# Designing a nanobody against a bacterial DUF3310 protein

The target is a bacterial DUF3310 domain-containing protein, and the sequence may cover just one of its domains. All structures and outcomes here are model predictions, untested by experiment.

Target: MTDMVNAPDHYRGHASGVECIEIAEHMPFTIGSAFKYVYRRNDKWNTLEDLRKSAWYLRRHIASGLDDVWTGGWNAVHASSQLLKVITHEPAGDVRIFYSSILANDPRAALAAIEREIARVEAIAS

Starting nanobody: QVQLQESGGGLVQAGGSLRLSCAASGNTSRIYIMGWYRQAPGKEREFVAAIFNDGSTEYADSVKGRFTISRDNAKNTVYLQMNSLKPEDTAVYYCASLLRGYWGQGTQVTVSS

Predicted structure:
């Protein structure tokens, strides 16, 4: 009865139910953008394009000499709890490694994970 | 400014147990979340477990029900009790101060069949 009315909501949500902004607002702009593009990569037609945008923002963050992926200590504690829910609800694979690398404040490992995911998606599309 | 030292790794038979320890020293006042990650040969480092200052915990699905993370605040030490160990648990286990990005040097856990 309510099939068409309820369909749009599943495109906005991760299986964890966590909202992107609850995590991303505690990150520098570059990292928050990279996170957003991974988190919402399946909301639109262009999953590969979104992964590439994520990688671009991560490379920019790293190139600027910024190592930290969080803007504050204690005020990011709730955000990290939400990110853990994302990690535990994400299927095993490089996207889960991306999230767990962000949690561990390791932007280089996060970038490597996204680059592997891009390669995987490219292989499927060819 | 934070040093993390793991201990308690070793060789154990499948079905056995180990308890890993992670002692934190230095400026520990801003360590809000401690966690364990592991890295098997040829694989990426993966999340295992985390504990928050309020005592709440989270676990990877692959270890839930078998591993228990705990904290002794008086000793600034975090523990990982690993029960019902399987060969696929074989890895170097790393302690981490999440959010702050501090890592220990790792302790080897080898589970023989």
């Amino acid at each position: 009865m309510t099939d068409m009315v309820n369909a749009p909501d599943h495109y906005r949500g991760h299986a964890s139910g966590v909202e992107c902004i609850e995590i991303a607002e505690h990150m520098p702009f570059t990292i928050g953008s990279a996170f957003k593009y991974v988190y919402r990569r399946n909301d639109k037609w262009n999953t590969l394009e979104d992964l590439r945008k994520s990688a671009w923002y991560l490379r920019r963050h790293i190139a600027s000499g910024l190592d930290d992926v969080w803007t504050g200590g204690w005020n990011a504690v709730h955000a990290s709890s939400q990110l853990l829910k994302v990690i535990t609800h994400e299927p095993a694979g490089d996207v889960r490694i991306f999230y767990s690398s962000i949690l561990a404040n390791d932007p280089r490992a996060a970038l490597a994970a996204i680059e592997r995911e891009i390669a995987r998606v490219e292989a499927i599309a060819s | 400014q934070v040093q993390l030292q793991e201990s308690g790794g070793g060789l154990v038979q499948a079905g056995g147990s180990l308890r890993l320890s992670c002692a934190a020293s230095g400026n520990t006042s801003r360590i809000y979340i401690m966690g364990w990650y592991r890295q098997a040969p040829g694989k990426e480092r993966e999340f295992v477990a985390a504990i928050f200052n309020d005592g709440s915990t989270e676990y990877a699905d692959s270890v839930k029900g078998r591993f228990t993370i705990s904290r002794d605040n008086a000793k600034n030490t975090v523990y990982l009790q690993m029960n019902s160990l399987k060969p696929e648990d074989t890895a170097v286990y790393y302690c981490a101060s999440l959010l702050r990005g501090y890592w220990g040097q790792g302790t080897q856990v080898t589970v023989s069949s």

Numbering runs sequentially along each chain, without an antibody numbering scheme. The starting design sits against a mostly helical surface. Its Y32 in CDR1 meets target W74 and V77, while F52 and E58 in CDR2 gather around target L84. In CDR3, L98 and L99 reach target W70, A76, V77, L103 and A104. The framework contributes Y37, E44, F47 and W103. Each trial modifies the best design so far and is compared with it.

## Trial 1: L98->Y/R100->N/G101->N

In CDR3, L98 rests against target L103 and A104, R100 grazes target N105, and G101 grazes target A104 and N105. Predicted binding is much weaker, and the replacements are dropped. The model cannot place the variant reliably, and no single change can be blamed.

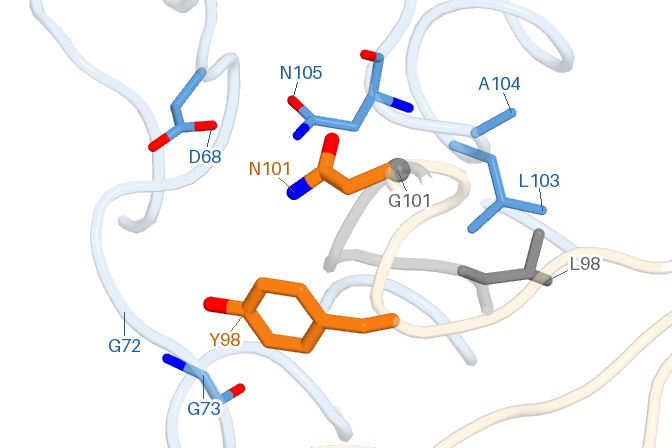
L98->Y and G101->N laid onto the earlier pose near target L103, A104 and N105, with old side chains gray, new ones orange and target residues blue. These views use one predicted model apiece and draw its polar contacts as dashes; some don't hold up in repeat predictions, and the text doesn't count them.

## Trial 2: L99->M

L99 contacts target W70, A76 and V77, and its backbone hydrogen-bonds to target N105. The replacement is predicted to be harmless but brings no gain, so leucine stays. Methionine keeps these contacts, reaches target S80 and adds a backbone hydrogen bond to target L103. Either flexible hydrophobic side chain seems to fit.

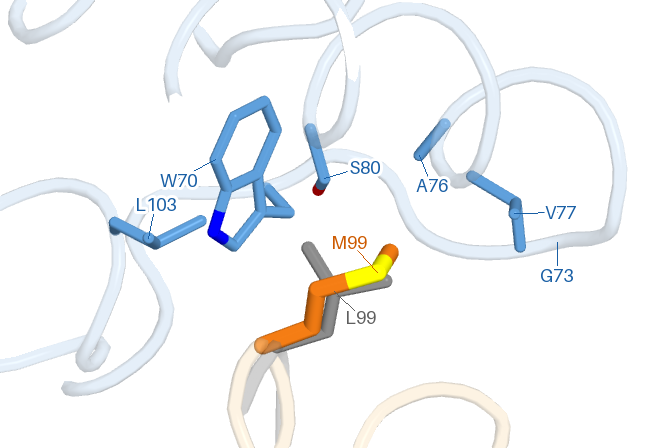
L99->M beside target W70, A76, V77 and S80.

## Trial 3: I33->T

I33 in CDR1 only brushes target V77 and S80. Threonine comes out behind in the prediction and is discarded. The pose becomes uncertain, perhaps because a hydroxyl group suits this spot less than a purely hydrocarbon side chain does.

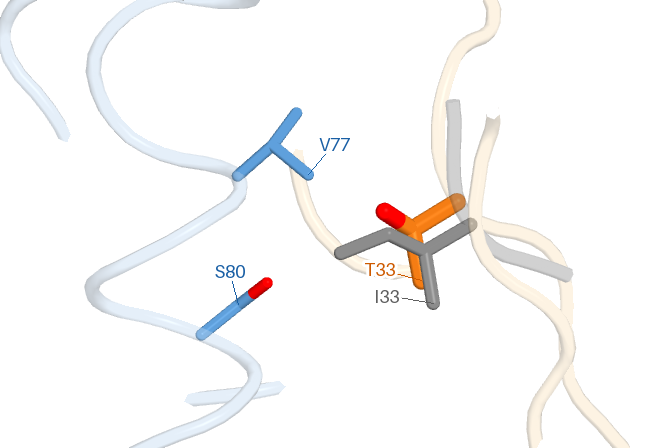
I33->T near target V77 and S80.

## Trial 4: L98->I

L98 lies against target L103 and A104. Its isomer is predicted to bind far worse and is not kept. No dependable pose emerges. Isoleucine is similarly hydrophobic but branches next to the backbone, so shape probably matters here.

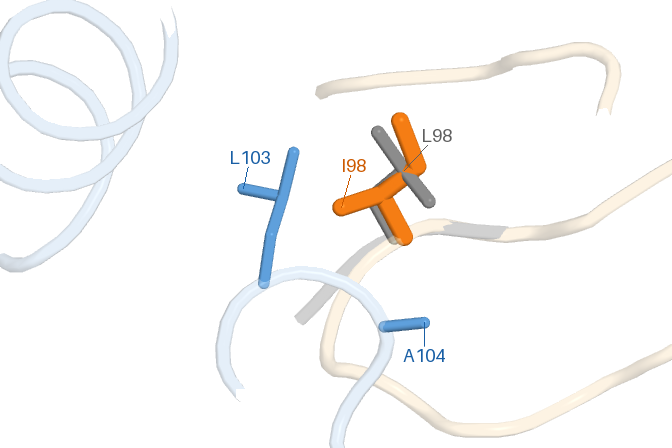
L98->I laid onto the earlier pose beside target L103 and A104.

## Trial 5: L98->I/L99->I/R100->N

The two leucines cover the patch from target W70 to A104, while R100 just reaches target N105. The combination is predicted to diminish binding sharply and is set aside. Its placement is unreliable, and L98->I could account for that without the other changes.

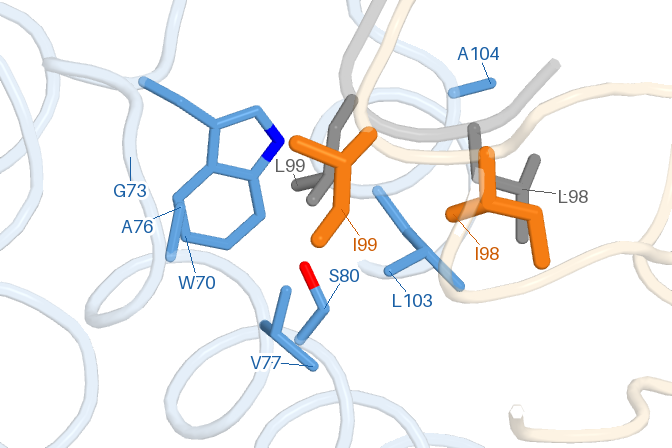
L98->I and L99->I near target W70, A76, L103 and A104.

## Trial 6: G101->I

G101 makes only glancing contact with target A104 and N105. Isoleucine is predicted to be very harmful, so glycine remains. The model finds no trustworthy pose. CDR3 may need glycine's backbone freedom, or may lack room for a large side chain.

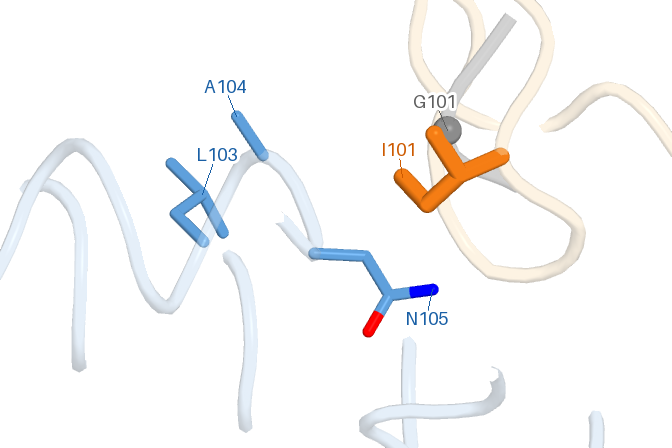
G101->I near target L103, A104 and N105.

## Trial 7: E58->Y

E58 in CDR2 leans on target L84. Predicted binding is much stronger with tyrosine, and this becomes the best design so far. Y58 has the same partner, but a broad aromatic ring probably covers a leucine better than a charged carboxylate can.

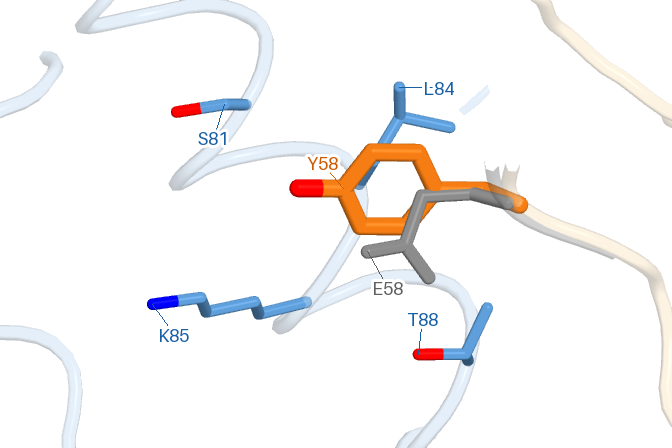
E58->Y beside target S81, L84, K85 and T88.

## Trial 8: F52->L/Y58->I/L99->F

F52 spans target V77, S80, S81 and L84, Y58 also covers L84, and L99 sits by target W70, A76 and V77. The variant falls far behind in the prediction and is abandoned. Its pose is uncertain. Losing both rings beside target L84 may be costly, though the added bulk at binder position 99 could also contribute.

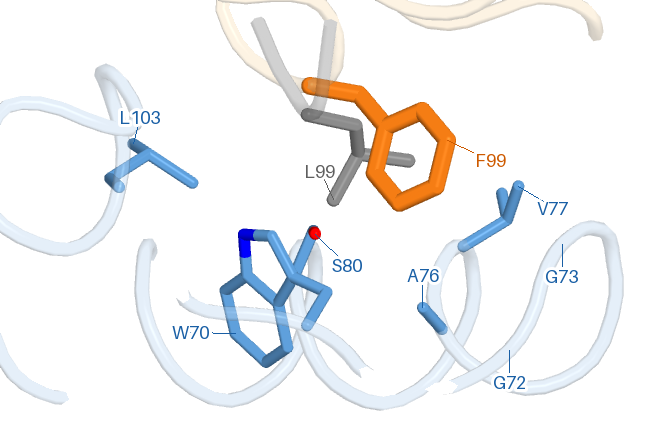
L99->F near target W70, A76, V77 and L103.

## Trial 9: Y32->N

Y32 now contacts only target V77. Predicted binding is essentially unchanged, and tyrosine stays. Asparagine still reaches V77, suggesting that the ring is dispensable.

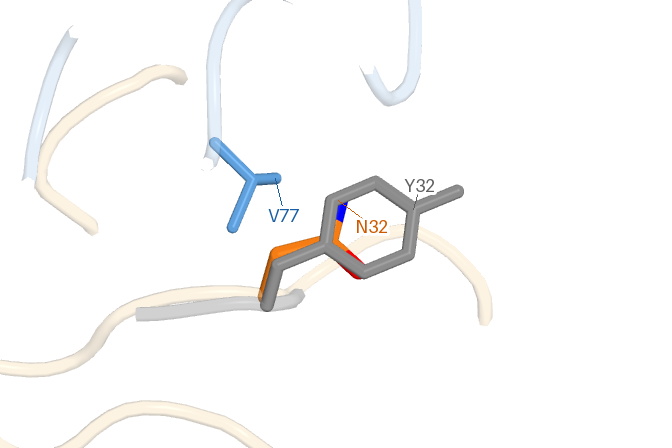
Y32->N beside target V77.

## Trial 10: Y32->N/N53->R/L99->M

Y32 touches target V77, L99 meets target W70, A76 and V77, and N53 in CDR2 has no lasting contact. Together the replacements are predicted to be helpful, and all three are carried forward. N32 touches target W74 and V77. M99 meets target W70, A76 and S80, keeping the backbone bond to target L103 but losing the one to N105. R53 finds no steady partner. Two of these replacements made no difference singly, but N53->R is never tested alone, so the source of the gain is unclear.

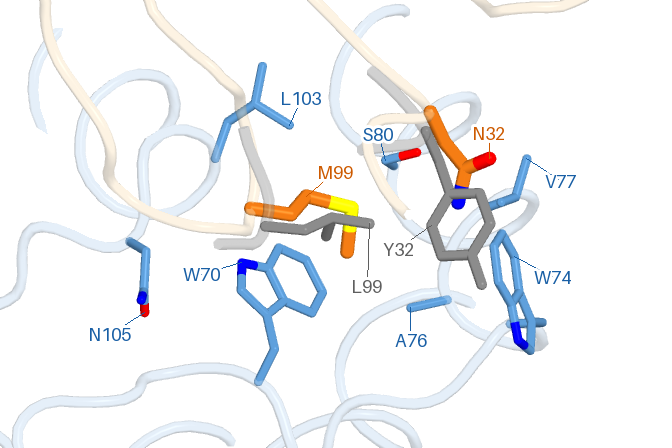
Y32->N and L99->M near target W70, W74, A76, V77 and S80.

## Trial 11: I33->L/Y59->N/G101->W

All three make light contacts: I33 with target S80, Y59 in CDR2 with target T88, and G101 with target A104 and N105. The variant is predicted to bind much worse and is dropped. It cannot be placed with confidence. Bulk at position 101 is a likely contributor, given trial 6.

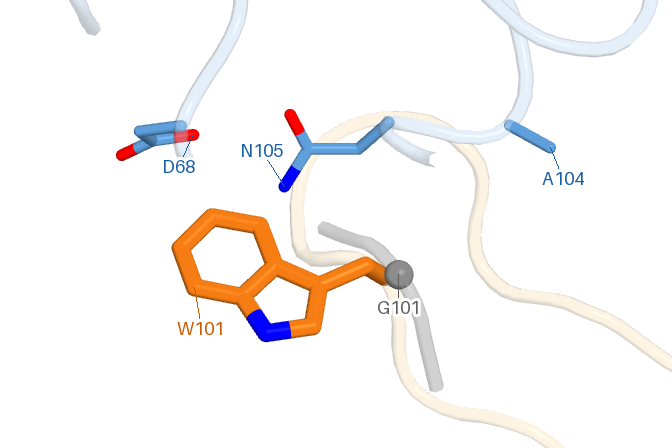
G101->W near target D68, A104 and N105.

## Trial 12: I33->V/S56->T

I33 skims target S80, and S56 in CDR2 has no consistent partner. The pair is predicted to boost binding, and both are kept. Their own contacts hardly change, but binder F52 gains contact with target S80 and Y58 hydrogen-bonds to target S81. CDR2 may settle more closely, though neither replacement can take sole credit.

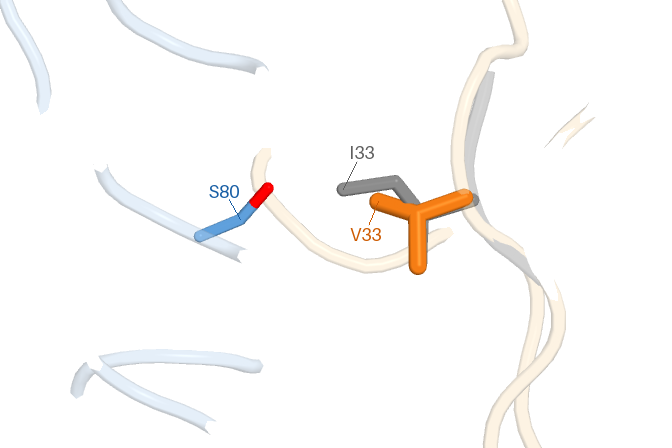
I33->V beside target S80.

## Trial 13: Y59->H/L98->Y

Y59 brushes target T88, and L98 rests on target L103 and A104. The pair is predicted to be severely harmful and is discarded. No reliable pose results. This fits a need for leucine's shape at position 98, although Y59->H may share the blame.

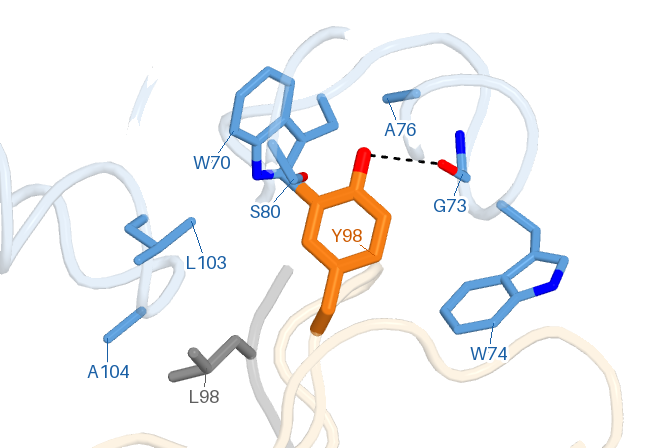
L98->Y near target W70, L103 and A104.

## Trial 14: F52->N/D54->S/M99->L

F52 covers target V77, S80, S81 and L84, M99 meets target W70, A76 and S80, and D54 in CDR2 has no steady contact. The variant comes out level in the prediction and is not adopted. N52 merely grazes target S81, and Y58 loses its hydrogen bond, while L99 regains the backbone bond to target N105. The contacts do not explain why losing so much packing costs so little.

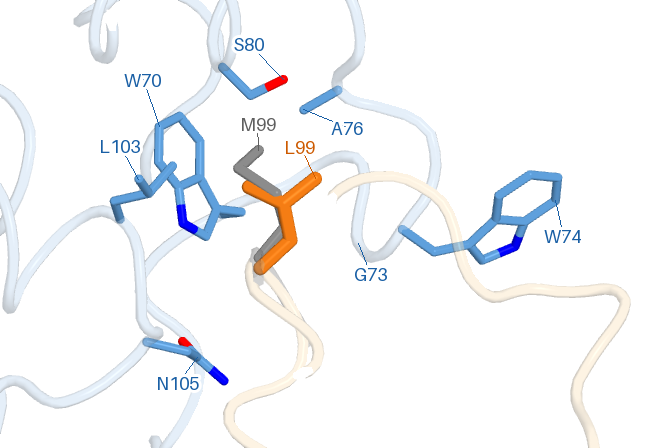
M99->L beside target W70, A76, S80 and N105.

## Trial 15: Y58->F

Y58 covers target L84 and hydrogen-bonds to target S81. Removing its hydroxyl is predicted to be harmless, but without a gain tyrosine stays. F58 gives up the bond and lies against target L84, K85 and T88. The ring therefore appears to matter more than the hydroxyl.

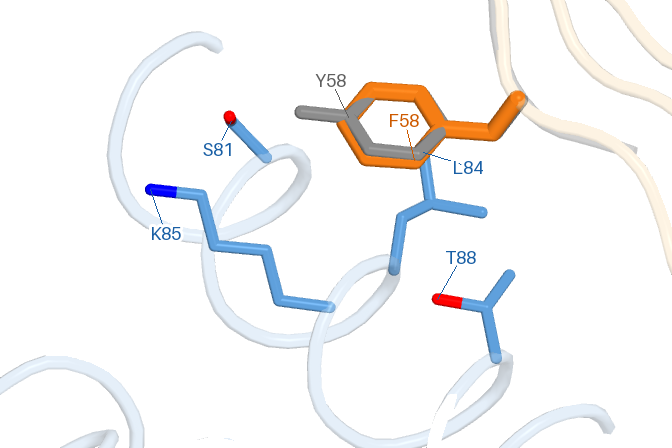
Y58->F beside target S81, L84, K85 and T88.

## Trial 16: N32->D/V33->I/Y58->Q

N32 touches target V77, V33 skims target S80, and Y58 engages target S81 and L84. Predicted binding is far weaker, and none of the replacements is kept. D32 and I33 retain their positions' contacts. Q58 still reaches L84 but loses the hydrogen bond, and binder L98 loses contact with target A104. The missing ring is a plausible cause, though the new charge beside V77 and the return to isoleucine may also count.

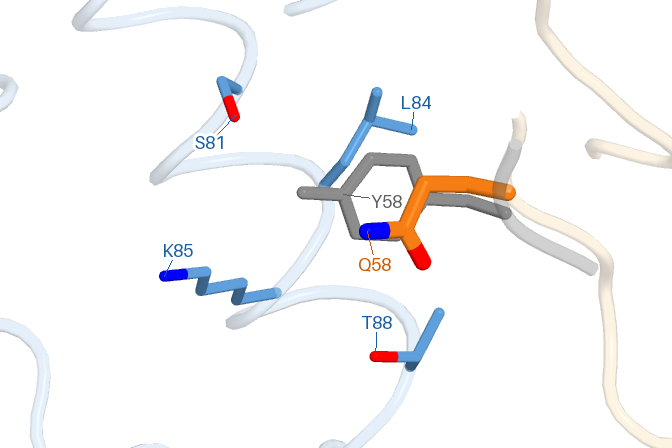
Y58->Q beside target S81, L84, K85 and T88.

## Trial 17: F52->Y/Y59->W/M99->D

F52 lies across the target helix from V77 to L84, Y59 grazes target T88, and M99 contacts target W70, A76 and S80. The variant comes out far behind in the prediction and is rejected. Its pose is unresolved. A carboxylate in the largely hydrophobic site of position 99 is a likely liability, but its effect is not isolated.

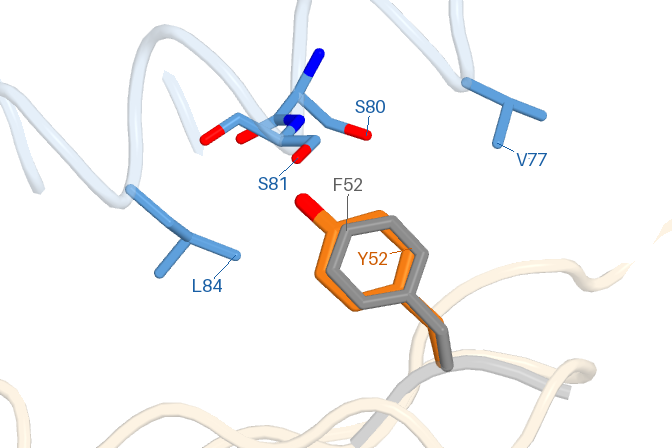
F52->Y laid onto the earlier pose beside target V77, S80, S81 and L84.

## Trial 18: Y58->V

Y58 contacts target L84 and bonds to target S81. Valine is predicted to diminish binding greatly, so tyrosine is retained. V58 still touches L84, but the hydrogen bond disappears, binder F47 loses target I87, and binder L98 loses target A104. Since phenylalanine manages without that bond, valine probably offers too little surface.

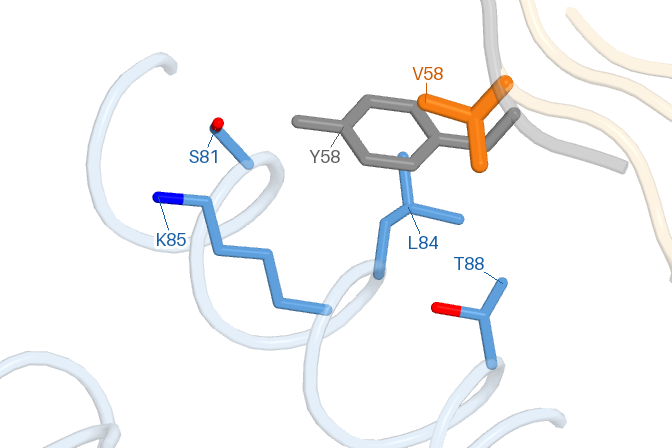
Y58->V beside target S81, L84, K85 and T88.

## The final design

The best design overall comes from trial 12 and carries Y32->N/I33->V/N53->R/S56->T/E58->Y/L99->M. It is predicted to bind far better than the start, with a confidently modelled interface.

Final nanobody: QVQLQESGGGLVQAGGSLRLSCAASGNTSRINVMGWYRQAPGKEREFVAAIFRDGTTYYADSVKGRFTISRDNAKNTVYLQMNSLKPEDTAVYYCASLMRGYWGQGTQVTVSS

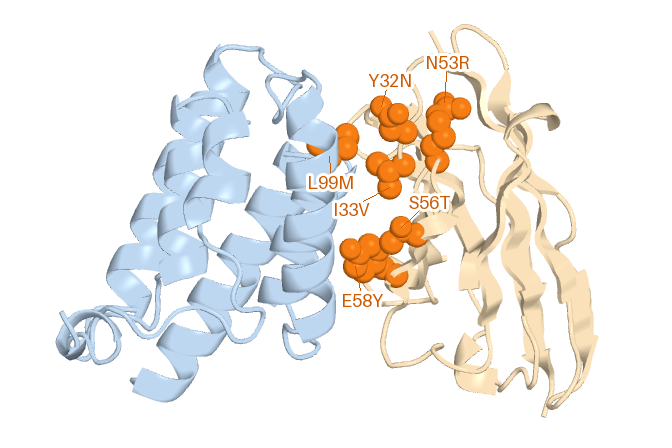
The final complex, with the target pale blue, the binder pale orange and side chains that differ from the start as orange spheres.

## What this target wants from a binder

The predictions favor covering two hydrophobic patches. At target L84, they favor an aromatic ring at binder position 58, with tyrosine and phenylalanine about equal. F47, A50 and F52 share this patch, although asparagine is tolerated at 52 in one combination. At the patch formed by target W70, A76, L103 and A104, they favor leucine at binder position 98 and leucine or methionine at 99, with glycine nearby at 101. Position 33 appears to suit valine or isoleucine, while 32 accepts tyrosine or asparagine.

Framework contacts complete the modelled interface, though no trial varies them. Binder Y37 hydrogen-bonds to the backbone of target S100, E44 forms a salt bridge with target R116, and W103 rests on target A104.

The predictions argue against glutamate or valine at binder position 58, isoleucine at 98, threonine at 33 and bulk at 101. Tyrosine at 98 and aspartate at 99 also look risky, on the weaker evidence of combined replacements.